User: What is the target, and where does the binder sit on it?

Reply: It is an RCK N-terminal domain-containing protein from Paenibacillaceae, possibly just one domain of it. The site centres on the target's strand from Thr51 to Val55, with nearby loops and helix residues such as Glu38, Tyr41 and Trp94.

User: Here is the target sequence: MNKHENVILVSAPNLRGEQFVRALLHRHIPFAAIVNNEQEYERLLGLGVETIIAVDTSDEGVWPAAPDIGIGRVYLFERSLNQICRYLLICRKWSNNPIYVITEQVRPKLMYRGLGANYVIYASGQDSNFLITDEMTDHESTGEDDTK

And here is the starting binder, a nanobody: DVQLVESGGGLVQPGGSLRLSCAASGRTISDYSMGWFRQAPGKAREFVVAIRPGGRTYDAVSLEGRFTISRDNAKNTVYLQINSLRPEDTAVYYCASTLPTVIVYGGFAGVYVYWGQGTLVTVSS

Computed backbone of the complex, before any changes:
């Protein structure tokens, strides 16, 4: 995370999201987590997540400025409609990088895309490994070289 | 570990001003988000204002901008400037700090892990 590269941002409010976070931790892929409540904060801290961004989403009149860290691809696991909508609005203002929504709901894609999502993944089961890409893994193997 | 000690509290008249200090020891605070909270008798602890490592500040909208946080990294100290004091500002004021890798927006008291003992501010005529 000391390079000028952007880091993955994850919202992991549910078991599918936690499995994704565990996969990132196991593979030593750099990321930050976003939370909007103390329960999720404590859970992610207990999983060993190092970088956590805590945002008070209850004050709709105040928009948090972008954090000092560069935000790369964003993965938002949906727990509730209110949370996912607030995160989309915030994260879209922080970065133009791709935002993925992972949901178990059958909501129309245009709803998420209208709020700023680039990709909507309708998922079942608890396996999130399919979201890990070779690009994420290659970060560690190419840390000193500009081989892209 | 970080230890925080507040000072500067006392009895003040309505309309006055007061500056509280929070001296930190154990670690350099330049990498931490720092915040001020207060607790009036019989009430829940309330967020007042916070400052991030980069210097950006966030305050509680209900306090109408009367509370300003600043940081002096050379003295390892955080300040709270309170202006236009009102009787409802009577409270114990607490300085608090997050872990250095936590970025906080707003008054999530649960993400602050280091707390001072507090300093009492009494506003009375």
């Amino acid at each position: 995370m000391n390079k000028h590269e952007n880091v993955i941002l994850v919202s992991a409010p549910n078991l599918r999201g936690e499995q994704f976070v565990r996969a990132l931790l196991h593979r030593h892929i750099p990321f930050a987590a976003i939370v909007n409540n103390e329960q999720e904060y404590e859970r992610l801290l207990g999983l060993g997540v190092e970088t956590i961004i805590a945002v008070d989403t209850s004050d709709e009149g105040v928009w948090p400025a972008a954090p000092d860290i560069g935000i790369g691809r964003v993965y938002l696991f949906e727990r509730s409609l209110n949370q996912i909508c607030r995160y989309l609005l915030i994260c879209r203002k922080w970065s133009n990088n791709p935002i993925y929504v992972i949901t178990e709901q059958v909501r129309p894609k245009l709803m998420y895309r209208g709020l700023g999502a680039n990709y909507v993944i309708y998922a079942s089961g608890q396996d999130s490994n399919f979201l890990i890409t070779d690009e994420m893994t290659d970060h560690e193997s190419t840390g000193e070289d500009d081989t892209k | 570990d970080v230890q925080l000690v507040e000072s500067g509290g006392g009895l003040v008249q309505p309309g006055g001003s007061l500056r509280l200090s929070c001296a930190a020891s154990g670690r350099t605070i330049s990498d931490y988000s720092m915040g001020w909270f207060r607790q009036a008798p019989g009430k829940a602890r309330e967020f007042v204002v916070a400052i991030r490592p980069g210097g950006r500040t966030y305050d509680a909208v209900s306090l109408e901008g009367r509370f300003t946080i600043s940081r002096d990294n050379a003295k390892n100290t955080v300040y709270l400037q309170i202006n236009s004091l009102r009787p409802e500002d009577t409270a114990v004021y607490y300085c608090a700090s997050t872990l250095p890798t936590v970025i906080v927006y707003g008054g999530f008291a649960g993400v602050y892990v280091y707390w001072g003992q507090g300093t009492l501010v009494t506003v009375s005529s």

How should I read the comparisons?

Reply: Every structure and outcome here is computed, with no affinity measured. Each round makes one change to the running best and is judged against it. Numbering is sequential along each chain, not by an antibody scheme, and the binder positions discussed lie in CDR3 unless noted.

User: In the first round, is binding lost with phenylalanine 108 to arginine?

Reply: Yes, predicted binding declines sharply. The binder's Phe108 rests against target Asn36, Asn37, Ala54, Val55 and Asp56, whereas the arginine variant has no reliable placement. A charged group probably suits this partly nonpolar patch poorly, even with an aspartate nearby.

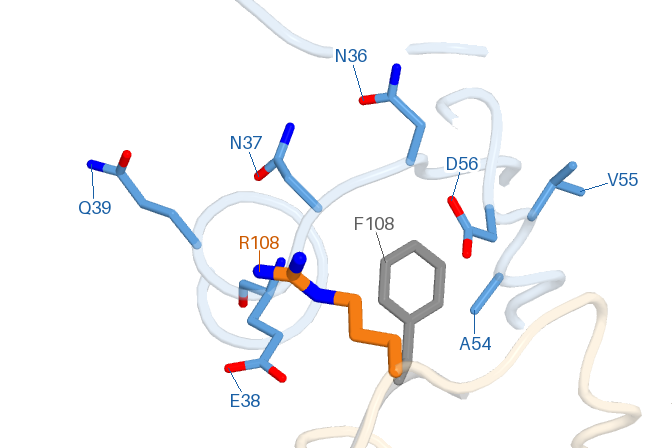
Phenylalanine 108 to arginine, laid onto the earlier pose near target Asn36, Val55 and Asp56, with the old side chain gray, the new one orange and target residues blue. The close-ups each come from a single predicted structure, whose polar contacts are dashed; the discussion ignores those that don't recur across predictions.

User: Is alanine 109 to asparagine harmful or helpful?

Reply: Very harmful, the predictions suggest. The binder's Ala109 only grazes target Glu38, and with asparagine the complex cannot be modelled confidently. So light a contact doesn't explain so large a loss.

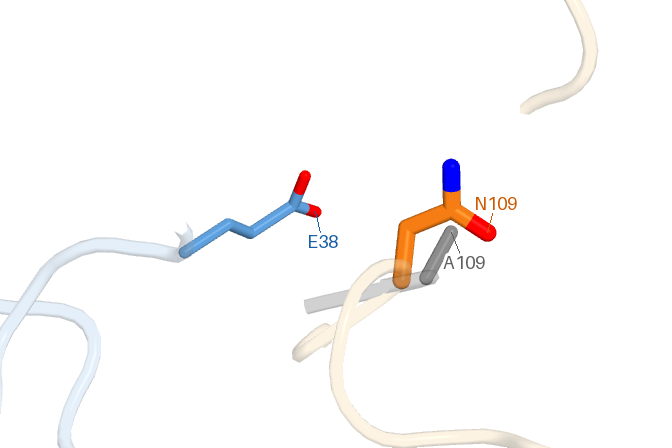
Alanine 109 to asparagine, laid onto the earlier pose beside target Glu38.

User: Could phenylalanine 108 to glycine cost the binder some of its grip?

Reply: Yes, the predicted grip loosens greatly, and no dependable pose emerges. Glycine has no side chain to cover target Ala54 and Val55, and it may also make the loop floppier.

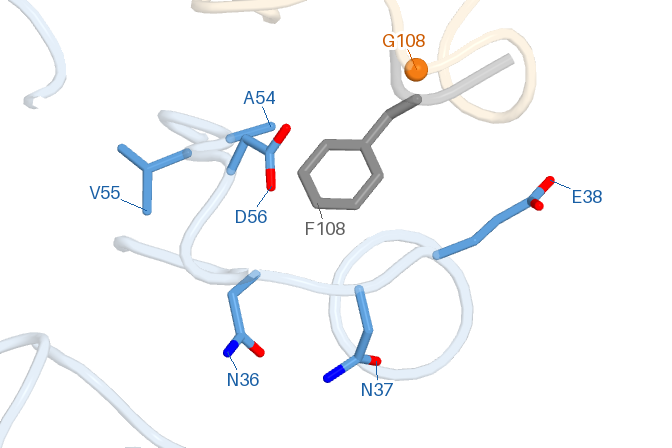
Phenylalanine 108 to glycine, with target Asn36, Ala54, Val55 and Asp56.

User: Does glycine 107 to leucine improve complementarity at the interface?

Reply: No, predicted binding worsens. The binder's Gly107 just brushes target Asp56, and the leucine variant's position is uncertain. The loop may need glycine's small size or backbone freedom here.

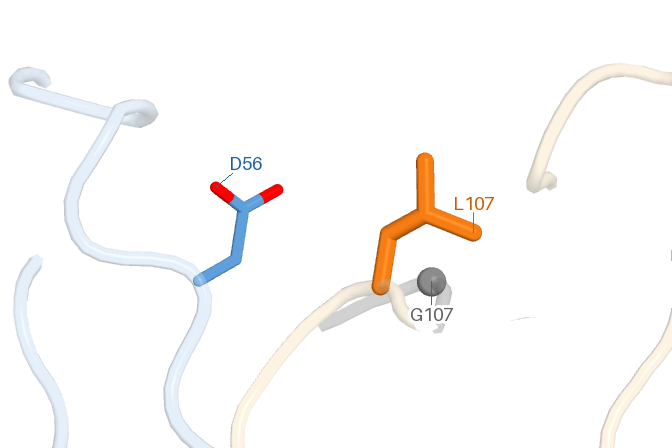
Glycine 107 to leucine, beside target Asp56.

User: Does binding suffer with phenylalanine 108 to aspartate?

Reply: Yes, it is predicted to fall steeply, again without a trustworthy pose. Aspartate gives up the ring's broad nonpolar surface and would bring a negative charge near target Asp56, both plausible penalties.

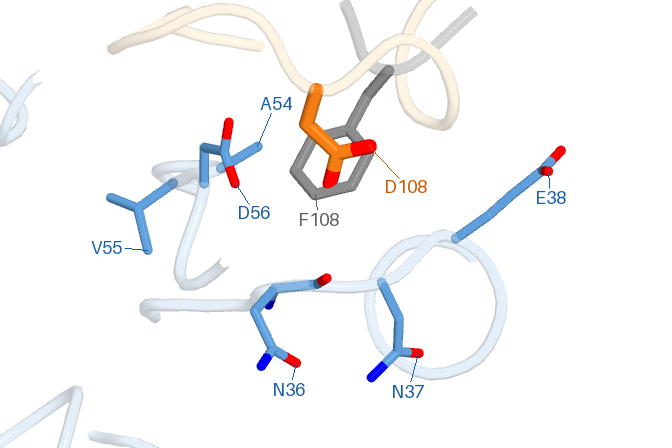
Phenylalanine 108 to aspartate, with target Asn36, Ala54, Val55 and Asp56.

User: Does valine 111 to methionine help or harm?

Reply: It harms predicted binding. The binder's Val111 leans on target Tyr41, while the methionine variant finds no convincing arrangement. Both side chains are nonpolar, so valine's compact shape may be what matters.

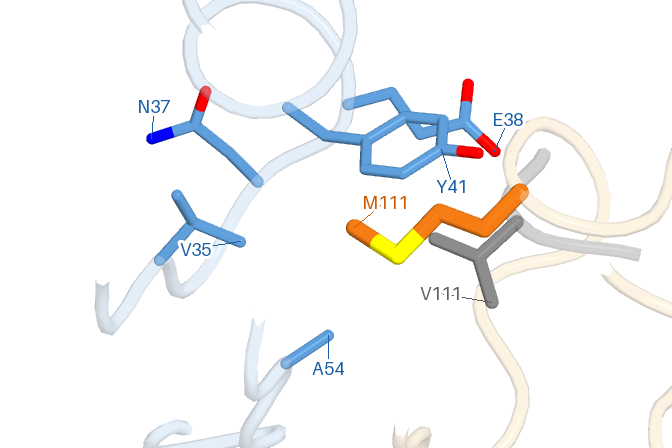
Valine 111 to methionine, near target Glu38, Tyr41 and Ala54.

User: Could threonine 101 to asparagine weaken the hold?

Reply: Yes, the modelled hold weakens. The binder's Thr101 touches target Glu50, hydrogen-bonds to its backbone, and pairs backbone to backbone with target Ile52. Asparagine leaves the pose in doubt. Threonine's branched side chain favors an extended strand, which may support that pairing.

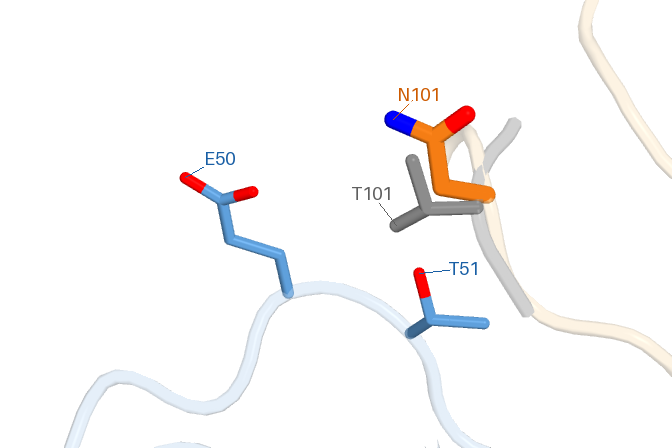
Threonine 101 to asparagine, beside target Glu50 and Thr51.

User: Does glycine 110 to phenylalanine improve the fit?

Reply: Yes, predicted binding improves greatly, and this becomes the running best. The binder's Gly110 offered a backbone hydrogen bond to target Glu38. Phe110 instead lies against target Asn37, Glu38 and Tyr41, and the binder's Tyr105 gains contact with target Pro67. The ring probably covers helix surface that glycine left bare.

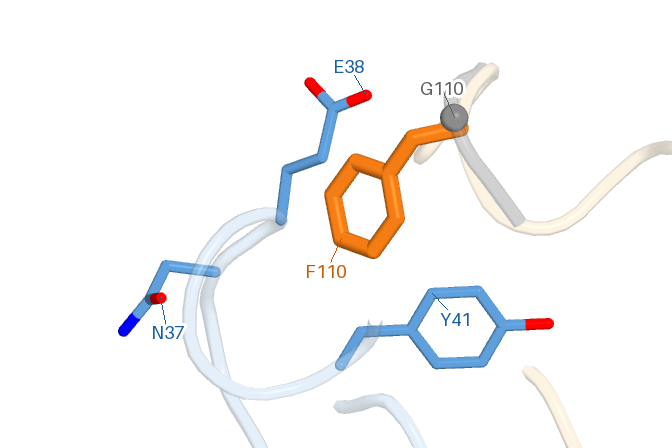
Glycine 110 to phenylalanine, with target Asn37, Glu38 and Tyr41.

User: Is binding lost with valine 113 to threonine?

Reply: No, the prediction is a gain, so Thr113 joins Phe110 in the running best. Neither valine nor threonine keeps a steady contact with the target, so the contacts don't explain the improvement.

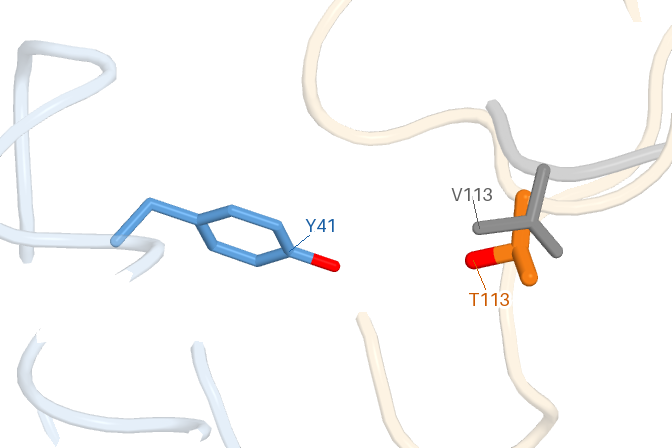
Valine 113 to threonine, shown with target Tyr41.

User: Is phenylalanine 108 to methionine harmful or helpful?

Reply: Neither, apparently: predicted binding is about the same, and phenylalanine stays. Methionine loses the contact with target Asn36 but keeps Ala54, Val55 and Asp56. At least with Phe110 and Thr113 in the binder, a sizeable nonpolar side chain seems sufficient, aromatic or not.

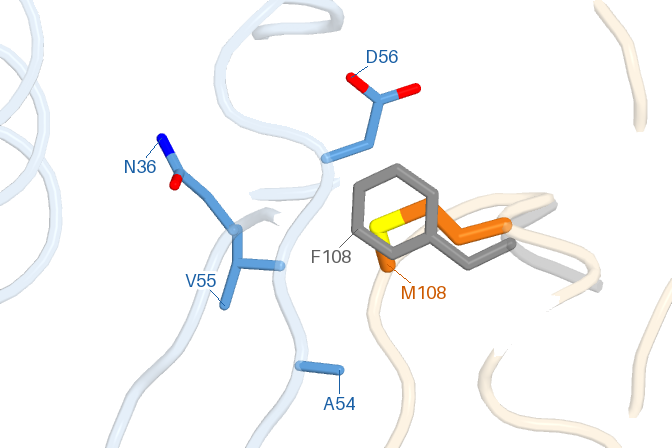
Phenylalanine 108 to methionine, with target Asn36, Ala54, Val55 and Asp56.

User: Could valine 104 to tryptophan cost the binder some grip?

Reply: Yes, a great deal in the prediction. Either residue makes only glancing contact with target Ala54. The binder's Tyr105 picks up contact with target Ala66, but backbone hydrogen bonds vanish between binder Thr101 and target Ile52, and between binder Tyr105 and target Asp56. The bulky ring likely distorts the strand pairing.

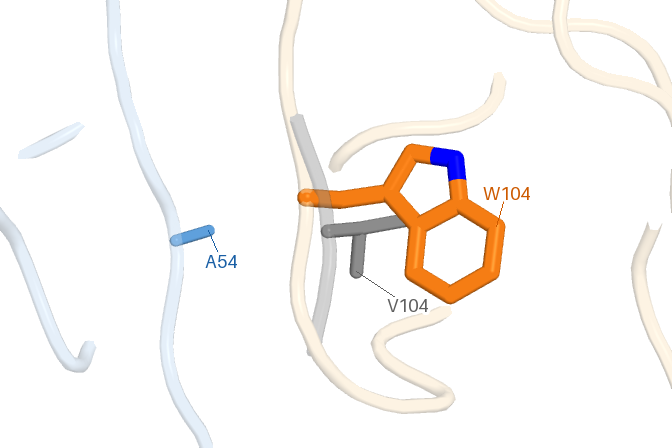
Valine 104 to tryptophan, beside target Ala54.

User: Does tyrosine 105 to asparagine make the surfaces more complementary?

Reply: No, predicted binding worsens markedly. The binder's Tyr105 nestles among target Ile53, Val55, Val62, Pro67 and Trp94, and hydrogen-bonds to the backbone of Ala54, Asp56, Ala65 and Ala66. Asparagine touches target Val55 and Pro64 and keeps only the bonds to Ala54 and Ala65. The binder's Ile103 gains contact with target Pro67 and Ile69, but that seems unable to replace a large ring in a hydrophobic pocket.

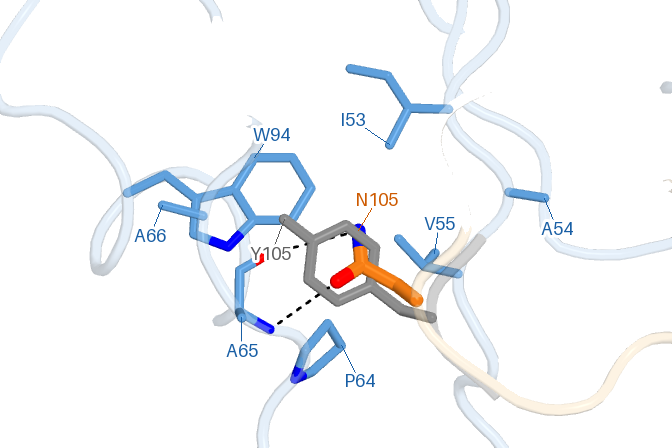
Tyrosine 105 to asparagine, with target Ile53, Val55, Ala65 and Trp94.

User: On the current running best, is binding lost with phenylalanine 108 to arginine?

Reply: Yes, predicted binding drops heavily. Arginine keeps contact with target Ala54, Val55 and Asp56 and hydrogen-bonds to the Val55 backbone, but loses Asn36, and the pose shifts. The binder's Thr101 loses its bonds to target Glu50 and Ile52, which now pair with binder Ile103 and Tyr105 respectively. Binder Val102 moves from target Tyr41 to Leu45. The strand appears to slip out of register, perhaps to accommodate the charge.

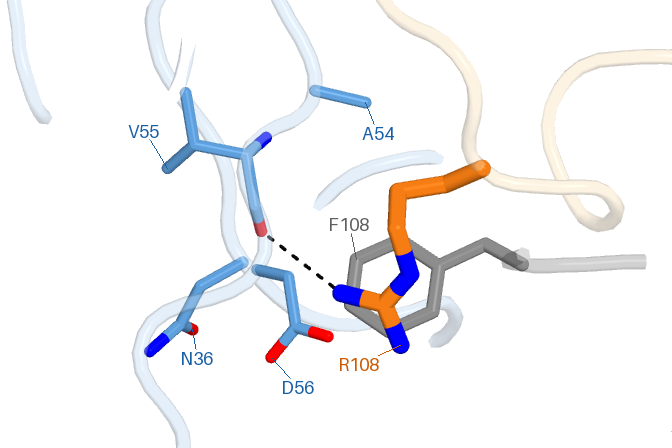
Phenylalanine 108 to arginine, with target Asn36, Ala54, Val55 and Asp56.

User: Is phenylalanine 110 to leucine helpful or harmful?

Reply: Strongly harmful, by the predictions. Leucine touches target Glu38 and Glu42 but gives up Asn37 and Tyr41. New backbone hydrogen bonds from binder positions 109 and 110 to target Glu38 don't compensate. Being nonpolar seems insufficient here, and a flat ring against target Tyr41 probably matters.

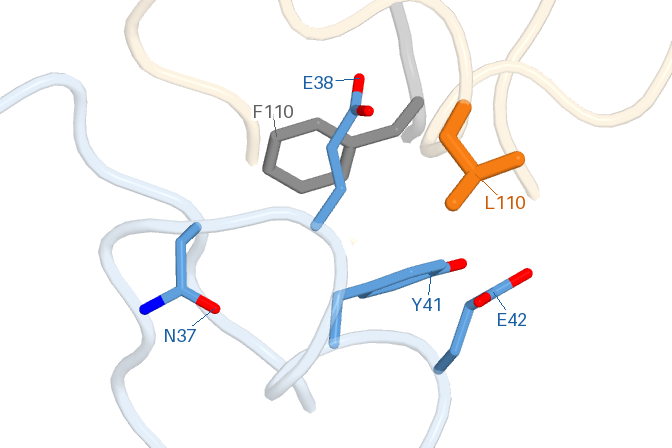
Phenylalanine 110 to leucine, with target Asn37, Glu38, Tyr41 and Glu42.

User: Could arginine 56 to valine, in the binder's CDR2, loosen the grip?

Reply: No, the predicted grip stays about as before, and arginine is retained. The binder's Arg56 touches target Ala65, while valine makes no lasting contact, so that interaction seems to contribute little.

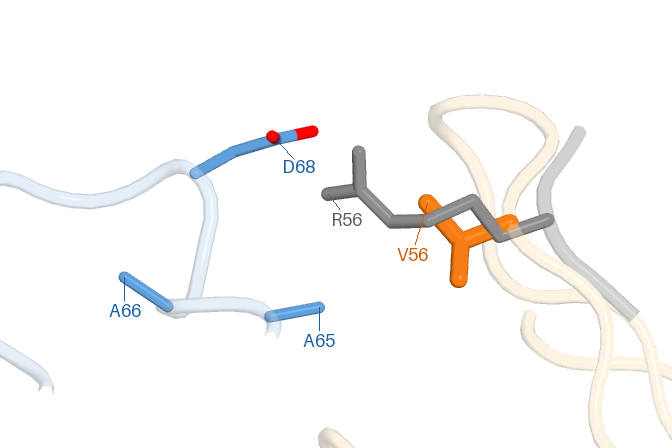
Arginine 56 to valine, near target Ala65, Ala66 and Asp68.

User: Does glycine 106 to glutamate improve complementarity?

Reply: No, modelled binding is much worse. The binder's Gly106 skims target Asp56 and Val62, whereas glutamate presses against Val55, Asp56 and Pro64. Despite some new contacts elsewhere, binder Thr101 loses its backbone bond to target Ile52, and binder Tyr105 loses both its backbone bond to target Asp56 and its contact with Val55. Crowding and charge repulsion probably disturb the pairing.

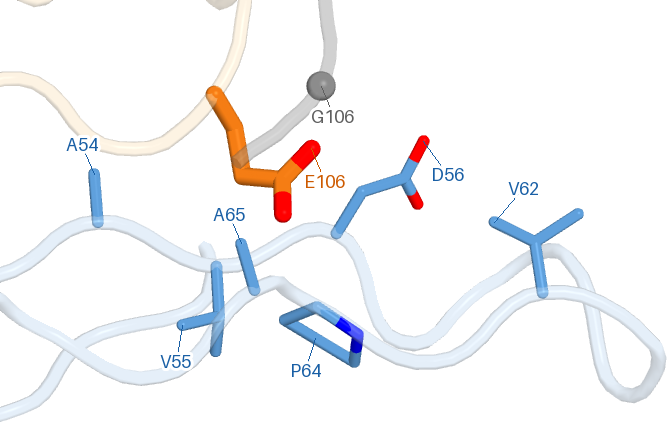
Glycine 106 to glutamate, with target Val55, Asp56, Val62 and Pro64.

User: Does binding decline with valine 111 to tyrosine?

Reply: Yes, severely in the prediction. Tyrosine keeps valine's contact with target Tyr41, reaches Val35 and Ala54, and adds hydrogen bonds to Tyr41 and Val55. However, binder Phe108 loses target Asn36 and Ala54, and binder Tyr105 loses its backbone bond to target Asp56. The ring seems to displace its neighbor, and, as with methionine, larger is worse here.

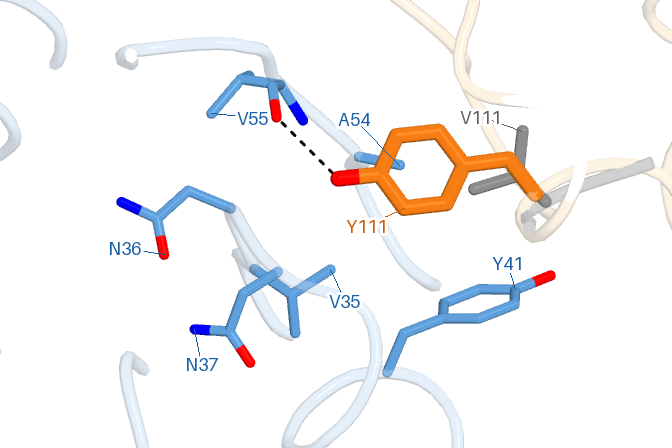
Valine 111 to tyrosine, with target Val35, Tyr41, Ala54 and Val55.

User: Is isoleucine 103 to asparagine harmful or helpful?

Reply: Very harmful, according to the predictions. The binder's Ile103 sits against target Ile53 and pairs with the backbone of Ile52 and Ala54. Asparagine keeps only the Ile52 bond, and the binder shifts position. A nonpolar, strand-favoring side chain probably holds this pairing in place.

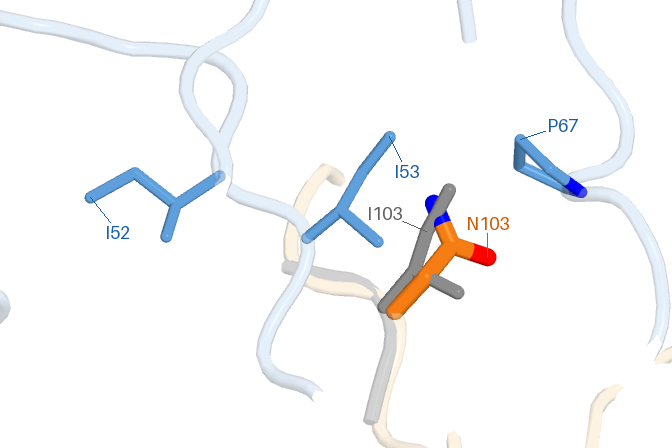
Isoleucine 103 to asparagine, with target Ile52, Ile53 and Pro67.

User: Which design is best overall?

Reply: The one combining glycine 110 to phenylalanine with valine 113 to threonine. It is predicted to bind far better than the start, with a confidently modelled interface.

Its sequence is: DVQLVESGGGLVQPGGSLRLSCAASGRTISDYSMGWFRQAPGKAREFVVAIRPGGRTYDAVSLEGRFTISRDNAKNTVYLQINSLRPEDTAVYYCASTLPTVIVYGGFAFVYTYWGQGTLVTVSS

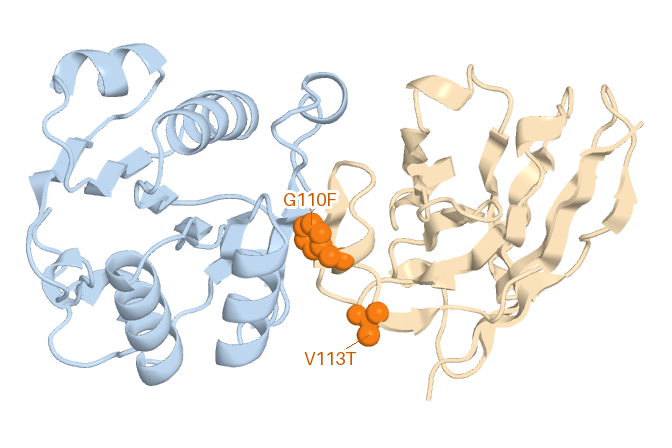
The whole final complex, with the target pale blue, the binder pale orange and the side chains that differ from the start as orange spheres.

User: What does this target want from a binder?

Reply: The predictions favor a CDR3 that pairs like a strand with the target's backbone at Ile52, Ala54 and Asp56, through binder Thr101, Ile103 and Tyr105. They favor threonine at 101, a branched nonpolar side chain at 103 and a large aromatic at 105, filling the pocket by target Ile53 and Trp94. Binder position 108 does best with a sizeable nonpolar residue, phenylalanine or methionine. Against target Tyr41, the preferred pair is an aromatic ring at 110 and a compact valine at 111. Threonine at 113 helps for reasons the contacts don't reveal, while the binder's Arg56 appears dispensable.

The predictions disfavor charge or glycine at binder position 108, asparagine at 101, 103, 105 or 109, and added bulk at 104, 106, 107 or 111. Extra contacts are not expected to pay off when they cost the backbone pairing.